# Mutating a minibinder against a DegT-family aminotransferase

The target was a DegT/DnrJ/EryC1/StrS aminotransferase family protein from Comamonadaceae.

Target sequence: MGSAIGGYFELELPFSREAGRHQGGLAYQSARAAFFALLRSARPRPGRIWMPYFICDAMIAPLRQLGIEVLYYPLDNEFGIAGDVALRGNDWLLYVNYFGICSGQVQKALAHFPVERVVIDCSQAWFEEPASCMANIYSPRKFFGVPDGGILYSNLSVALGHDQDEGSFSRMGHLLKRLAGEPESGYGDYLSAEAGLGDLEPRRMSSLTHRLLASIDQQSAREARNRNYAQLHAWLGCHNALSLPTQVDAPLCYPFLCTDQKLRGKLLARRIFTPTYWNEVLNRVAPDAIEAGWVKGLIPLPVDHRYGIDEMEKIARAIHE

Starting binder: MVELDNGDKIYVFKEEDDDGDYEYIVIYEKKDGDIYIYEFFVDDEDITPDSLQYVVLMDNIDF

Here is the predicted structure of the unmutated complex.
Amino acid sequence: MGSAIGGYFELELPFSREAGRHQGGLAYQSARAAFFALLRSARPRPGRIWMPYFICDAMIAPLRQLGIEVLYYPLDNEFGIAGDVALRGNDWLLYVNYFGICSGQVQKALAHFPVERVVIDCSQAWFEEPASCMANIYSPRKFFGVPDGGILYSNLSVALGHDQDEGSFSRMGHLLKRLAGEPESGYGDYLSAEAGLGDLEPRRMSSLTHRLLASIDQQSAREARNRNYAQLHAWLGCHNALSLPTQVDAPLCYPFLCTDQKLRGKLLARRIFTPTYWNEVLNRVAPDAIEAGWVKGLIPLPVDHRYGIDEMEKIARAIHE
Amino acid sequence: MVELDNGDKIYVFKEEDDDGDYEYIVIYEKKDGDIYIYEFFVDDEDITPDSLQYVVLMDNIDF
Repeated sequence: MGSAIGGYFELELPFSREAGRHQGGLAYQSARAAFFALLRSARPRPGRIWMPYFICDAMIAPLRQLGIEVLYYPLDNEFGIAGDVALRGNDWLLYVNYFGICSGQVQKALAHFPVERVVIDCSQAWFEEPASCMANIYSPRKFFGVPDGGILYSNLSVALGHDQDEGSFSRMGHLLKRLAGEPESGYGDYLSAEAGLGDLEPRRMSSLTHRLLASIDQQSAREARNRNYAQLHAWLGCHNALSLPTQVDAPLCYPFLCTDQKLRGKLLARRIFTPTYWNEVLNRVAPDAIEAGWVKGLIPLPVDHRYGIDEMEKIARAIHE
Repeated sequence: MVELDNGDKIYVFKEEDDDGDYEYIVIYEKKDGDIYIYEFFVDDEDITPDSLQYVVLMDNIDF
């Protein structure tokens, strides 16, 4: 059957010169669906999984749906595993490469725990190579203007879903509104897109998301993130209560911790939008836990490839005023 | 108060303190009863309702 010739145009996007990252992984509609596929394929199924307190509910949901017990572990002030984690029987452990800056902590976890029992959540660490362990999970929409996607690397035999996801077409509205105008007008579309990703049943990543990813110069995005991160760190590092690693590569954000209660309001008044990671954590931990302090005071400053030195300077000035 | 299509509700309160600074208190009430509270402090600047809704809704969506 020959290719179609003529008729109406498609949305015009370039192809990137180089293949994007993670072409060797299994691609699903979301990271949580990828995790659910992994869990269903496990033989034997783990009865318990050690999860950090500092994580979103979306990554807990697959465990609850499969009746797997959640055991929580605390982190230390460098996002390292704290407390006495002892894997028993068929236990798994999940560790998050927080903000894409915790590759050192990933290596410590893999040196300490049996690698065949460790899942690394790289949803915040797109540019890290998959670690040599049971599984790695990636989320392209955290780094690029794509509506969805989740990529799994695993040494388990994990099935791709029978169906290809078709939901991407309905998850584009906020991307198009941000492209054409202001993000505030698109938050309803953003909510709708996120609600559509609540379905854990694994489906293959859509052809639309594959095509959108193929249009992105990922190496230029990597370089931009590194320049922006270094610039913010040069200006803000002495005021940051976090002790950040010296070696980072294309992180999700510049995580900034301070006690100034006016800072979030100042940023927001200047339309500098920073998420809170993650209000639901406050329901899991004591009020004086380190993770509660991060929910309240850790500000993930944007460093992505849409921005350059002018935007980084605006952020630094808002913080210093 | 704004009621979202999914049944969630957002309440916004703005208060001025003795120094002329403002505090925005935003209450996000999920339809299942969970409540999340946000506080934003500013000098004499305003935060638009659209910006407040945007950041609160972003925080209640998984990453």

All structures and binding effects described here were computed, not measured.

## 1. Phenylalanine 40 to glutamate

Mutating binder phenylalanine 40 to glutamate weakened the modelled interaction. From the fourth strand, Phe40 had rested against the target's Arg264, Gly265 and Leu268. The variant could not be placed reliably, but a charged group probably made a poor substitute for a ring covering nonpolar surface.

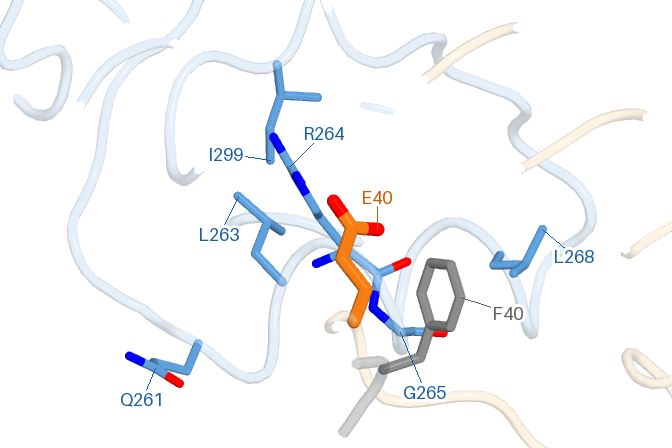
Phenylalanine 40 to glutamate, overlaid on the earlier pose near Arg264, Gly265 and Leu268, with the old side chain gray, the new one orange and target residues blue. In every panel, a dashed line is a polar contact in that particular model; the text goes by what most predictions agree on, which may be fewer bonds.

## 2. Aspartate 21 to isoleucine, glutamate 45 to tryptophan

Aspartate 21 to isoleucine and glutamate 45 to tryptophan together came out behind in the prediction. Strand residue Asp21 had formed a salt bridge with target Lys262, and loop residue Glu45 with Arg270. Losing those charge pairs was a plausible cause, though the new pose was uncertain and neither mutation was tested alone.

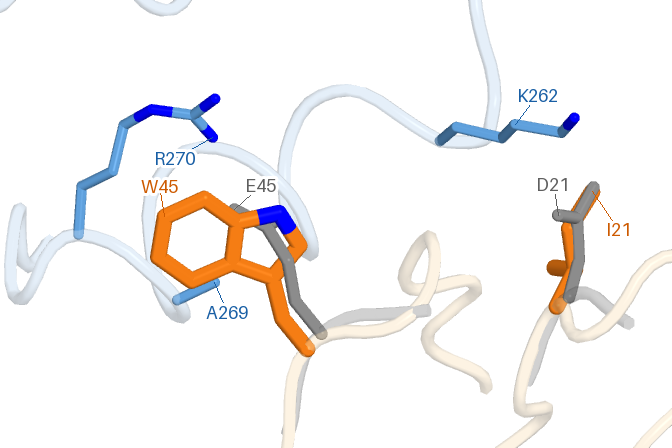
Aspartate 21 to isoleucine and glutamate 45 to tryptophan, with target Lys262, Ala269 and Arg270.

## 3. Aspartate 59 to asparagine

Aspartate 59 to asparagine left predicted binding about the same. In the binder's helix, Asp59 had touched target Pro275 and hydrogen-bonded to Thr276, including its backbone. The similarly sized amide gave no dependable pose, but the result suggested that the charge was dispensable.

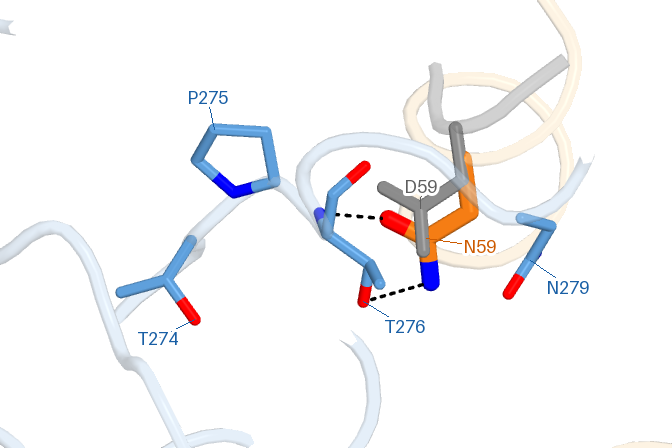
Aspartate 59 to asparagine beside target Pro275 and Thr276.

## 4. Phenylalanine 41 to glutamine, phenylalanine 63 to glutamate

Combining phenylalanine 41 to glutamine with phenylalanine 63 to glutamate made little difference to the prediction. On the fourth strand, Gln41 still touched target Lys262 but lost Gln261. At the C-terminus, Glu63 exchanged contacts with target Lys142, Pro275 and Tyr277 for Cys56. The contacts did not explain why these losses cost so little.

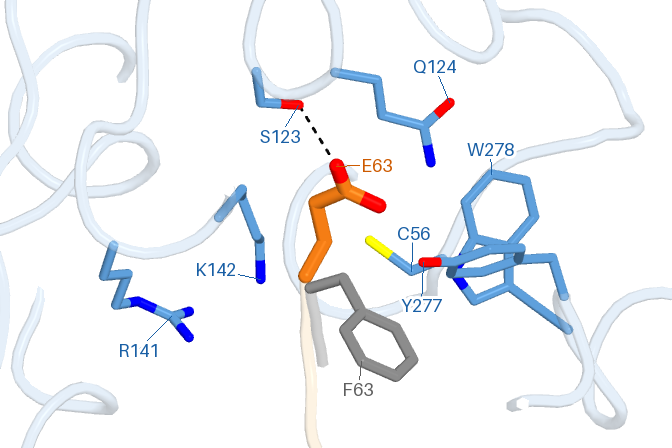
Phenylalanine 63 to glutamate among target Cys56, Lys142 and Tyr277.

## 5. Aspartate 43 to asparagine

With aspartate 43 to asparagine, the modelled interaction held steady. This loop residue went from a salt bridge with target Lys262 to only grazing it. Binder Asp21 also paired with that lysine, perhaps making this bridge redundant.

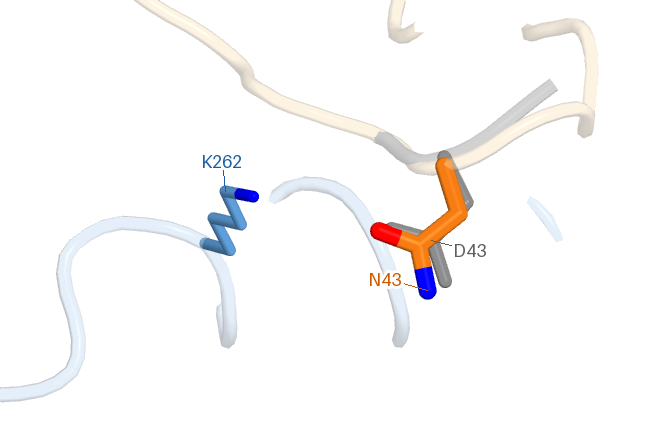
Aspartate 43 to asparagine next to target Lys262.

## 6. Phenylalanine 41 to isoleucine, aspartate 62 to alanine

Phenylalanine 41 to isoleucine plus aspartate 62 to alanine came out level in the prediction. Phe41 had lain against target Gln261 and Lys262, while Asp62, in the binder's tail, had a salt bridge with Arg32. Neither side chain looked essential, although the pose was unreliable and opposing effects could have cancelled.

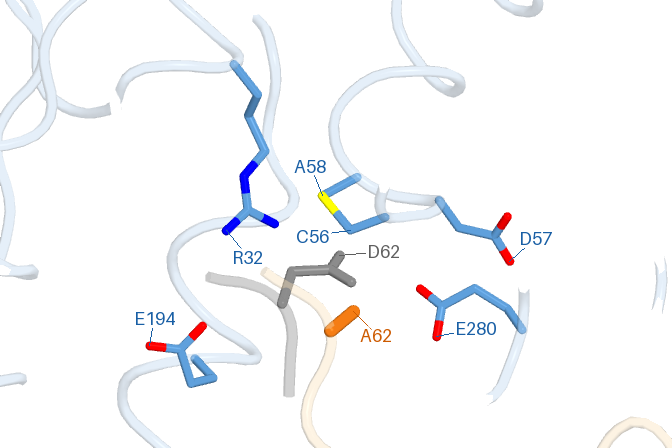
Aspartate 62 to alanine near target Arg32, Ala58 and Glu194.

## 7. Aspartate 59 to serine

Aspartate 59 to serine made the modelled interaction much stronger and became the running best. Ser59 kept the hydrogen bond to the backbone of target Thr276. Elsewhere, binder Asn6 gained contact with Leu191, and binder Tyr36 with Glu280. Since asparagine had changed little, the benefit probably came from a smaller polar side chain letting the binder settle, more than from removing charge.

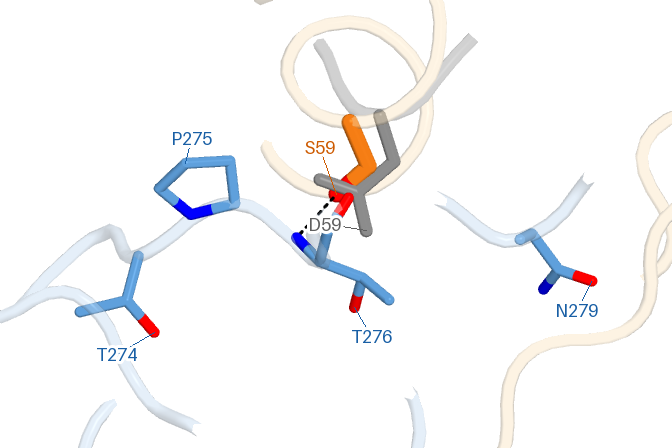
Aspartate 59 to serine beside target Pro275 and Thr276.

## 8. Leucine 4 to phenylalanine

Leucine 4 to phenylalanine came out ahead in the prediction and joined Ser59 in the running best. From the first strand, Leu4 had reached only target Leu191, whereas Phe4 also met Tyr187. The larger ring apparently covered more of this hydrophobic helix face.

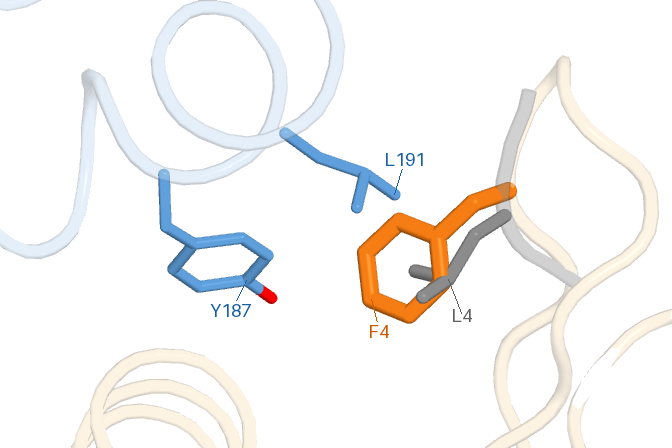
Leucine 4 to phenylalanine with target Tyr187 and Leu191.

## 9. Leucine 57 to lysine

Leucine 57 to lysine was expected to hurt binding badly. This helix position still touched target Tyr187 and Leu191, but now brought a charge to a nonpolar patch. That may have shifted the binder, since its Ile37 lost a backbone hydrogen bond to Asn279, Tyr38 left Thr276, and Ile47 left Gly265.

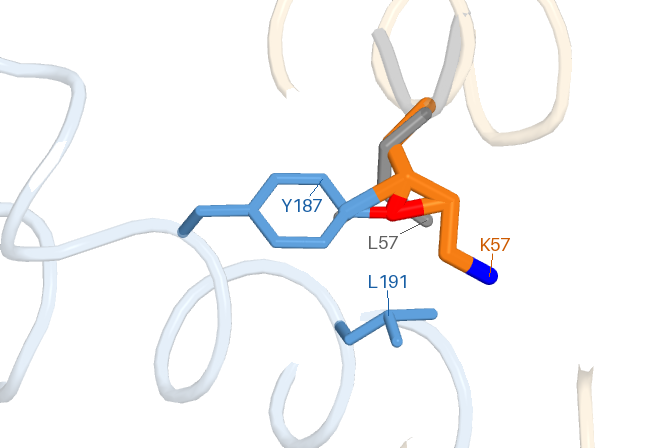
Leucine 57 to lysine with target Tyr187 and Leu191.

## 10. Phenylalanine 4 to arginine

Phenylalanine 4 to arginine fell far behind in the prediction. Arg4 kept target Leu191 but lost Tyr187. Leucine had also lacked that contact, so the charge was probably an additional liability on this hydrophobic surface.

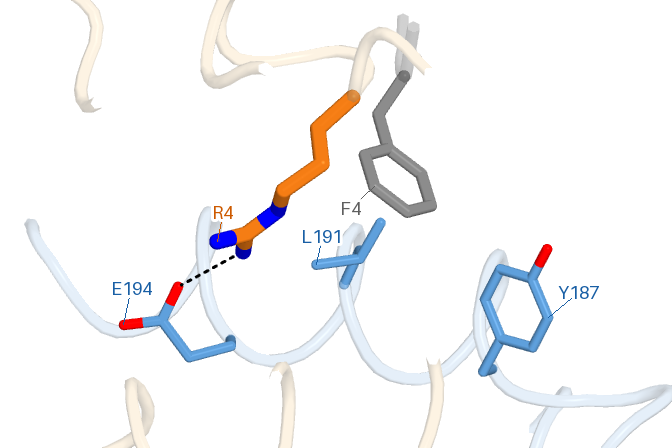
Phenylalanine 4 to arginine near target Tyr187, Leu191 and Glu194.

## 11. Phenylalanine 63 to methionine

Predicted binding hardly moved with phenylalanine 63 to methionine. In the running best, the ring had lain against target Cys56 and Trp278. Met63 lost both but kept the backbone hydrogen bond to Lys142, suggesting that the terminal side chain contributed little.

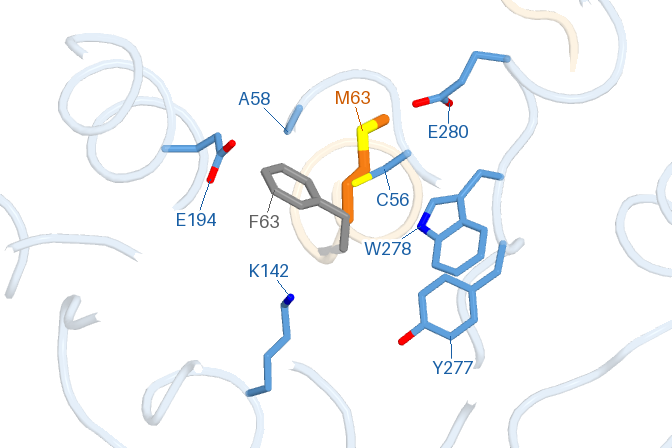
Phenylalanine 63 to methionine among target Cys56, Lys142 and Trp278.

## 12. Aspartate 21 to glutamate

Aspartate 21 to glutamate was neutral in the prediction. The longer acid preserved the salt bridge with target Lys262, whose flexible side chain could presumably accommodate either length.

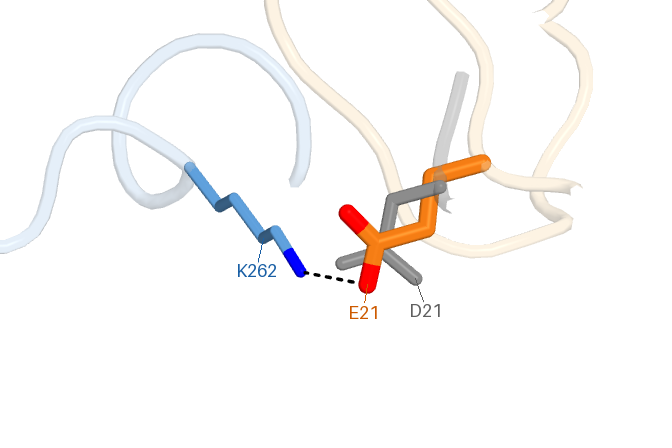
Aspartate 21 to glutamate next to target Lys262.

## 13. Glutamine 53 to histidine, leucine 57 to tyrosine

The modelled interaction got weaker with glutamine 53 to histidine and leucine 57 to tyrosine, both in the helix. His53 retained the hydrogen bond to target Tyr187. Tyr57 kept Leu191 but moved from Tyr187 to Tyr190, and binder Phe63 lost Cys56. Crowding at 57 was plausible, but the mutations could not be judged separately.

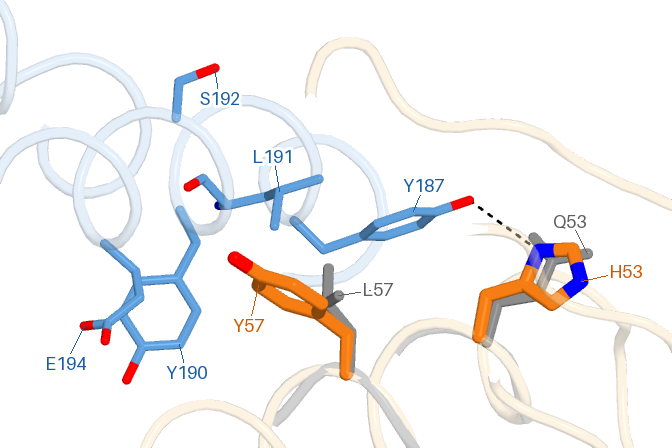
Glutamine 53 to histidine and leucine 57 to tyrosine, with target Tyr187, Tyr190 and Leu191.

## 14. Serine 59 to proline

Serine 59 to proline sharply weakened the modelled interaction, and no trustworthy pose emerged. Proline lacks the hydroxyl that could bond to target Thr276, and it may also have distorted the binder's helix.

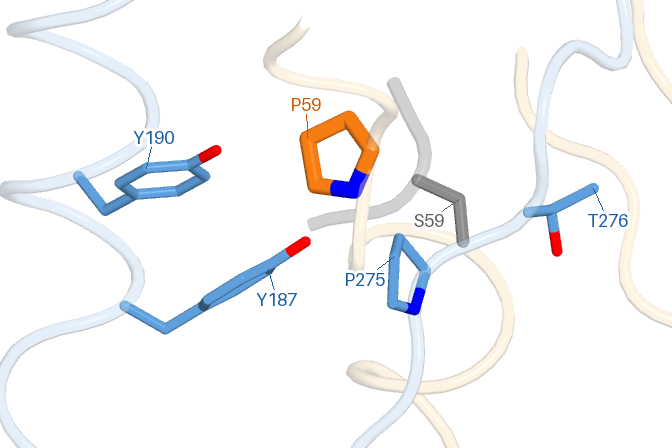
Serine 59 to proline near target Pro275 and Thr276.

## 15. Leucine 57 to valine

Leucine 57 to valine was expected to help and entered the running best. Val57 kept target Tyr187 and Leu191. Binder Asp50 gained a hydrogen bond to Tyr187 and Val55 reached Thr274, although Phe63 lost its backbone bond to Lys142. A compact nonpolar residue seemed to seat the helix better, consistent with the lysine and tyrosine variants.

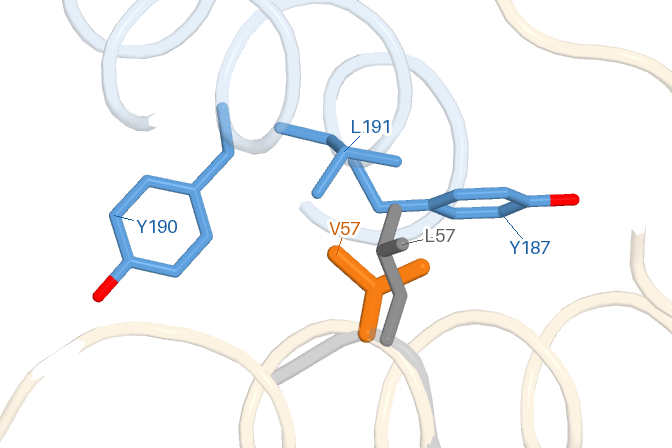
Leucine 57 to valine with target Tyr187, Tyr190 and Leu191.

## 16. Phenylalanine 40 to tyrosine

Phenylalanine 40 to tyrosine came out far behind in the prediction, despite adding only a hydroxyl. The pose was too uncertain to show why. Taken with the glutamate result, it suggested that the site around target Arg264, Gly265 and Leu268 tolerated polar groups poorly.

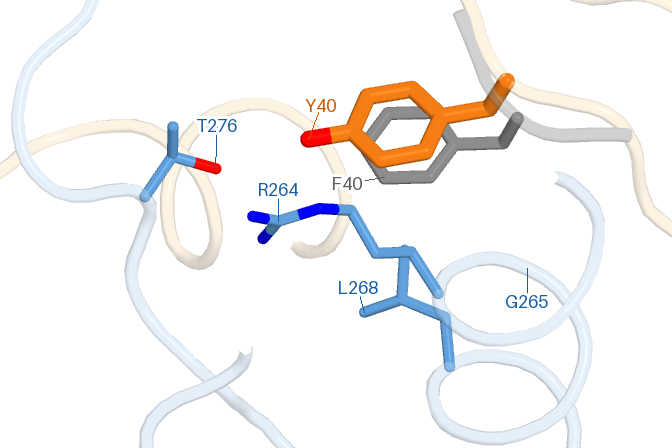
Phenylalanine 40 to tyrosine near target Arg264, Gly265 and Leu268.

## 17. Glutamine 53 to isoleucine, aspartate 62 to alanine

Glutamine 53 to isoleucine with aspartate 62 to alanine strengthened the modelled interaction, and both were kept. Ile53 gave up a hydrogen bond to target Tyr187 but stayed against it, and binder Asp50 now packed there too. Ala62 lost the Arg32 salt bridge but removed a negative charge near target Glu194, while keeping backbone bonds to Arg141 and Glu194. Better nonpolar packing or reduced repulsion could have helped, but neither mutation was isolated.

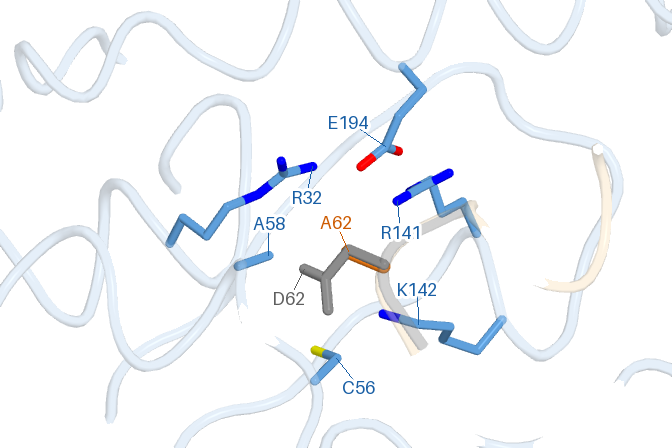
Aspartate 62 to alanine near target Arg32, Arg141 and Glu194.

## What the predictions favored

The best design overall carried Phe4, Ile53, Val57, Ser59 and Ala62. It came out far ahead of the start in the prediction, with a confidently modelled interface.

Final binder: MVEFDNGDKIYVFKEEDDDGDYEYIVIYEKKDGDIYIYEFFVDDEDITPDSLIYVVVMSNIAF

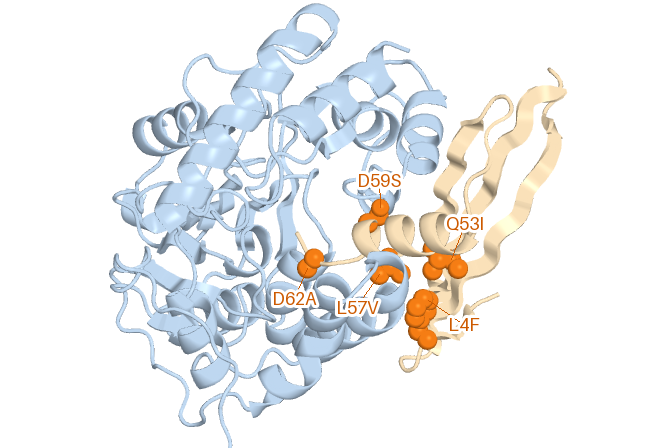
The final complex, with the target pale blue, the binder pale orange and the mutated side chains as orange spheres.

Against target Tyr187 and Leu191, the predictions favored an aromatic ring at binder position 4 and a compact hydrophobic residue at 57. At 59 they favored a small polar side chain bonding to the Thr276 backbone, and at 40 a phenylalanine against Gly265 and Leu268. Isoleucine 53 and alanine 62 were supported only as a pair.

Acids at binder positions 21 and 45, facing target Lys262 and Arg270, looked worth keeping, though they were only removed together. Positions 41, 43 and 63 appeared tolerant. The choices to avoid were positive charge at 4 or 57, polar groups at 40, proline at 59 and possibly extra bulk at 57.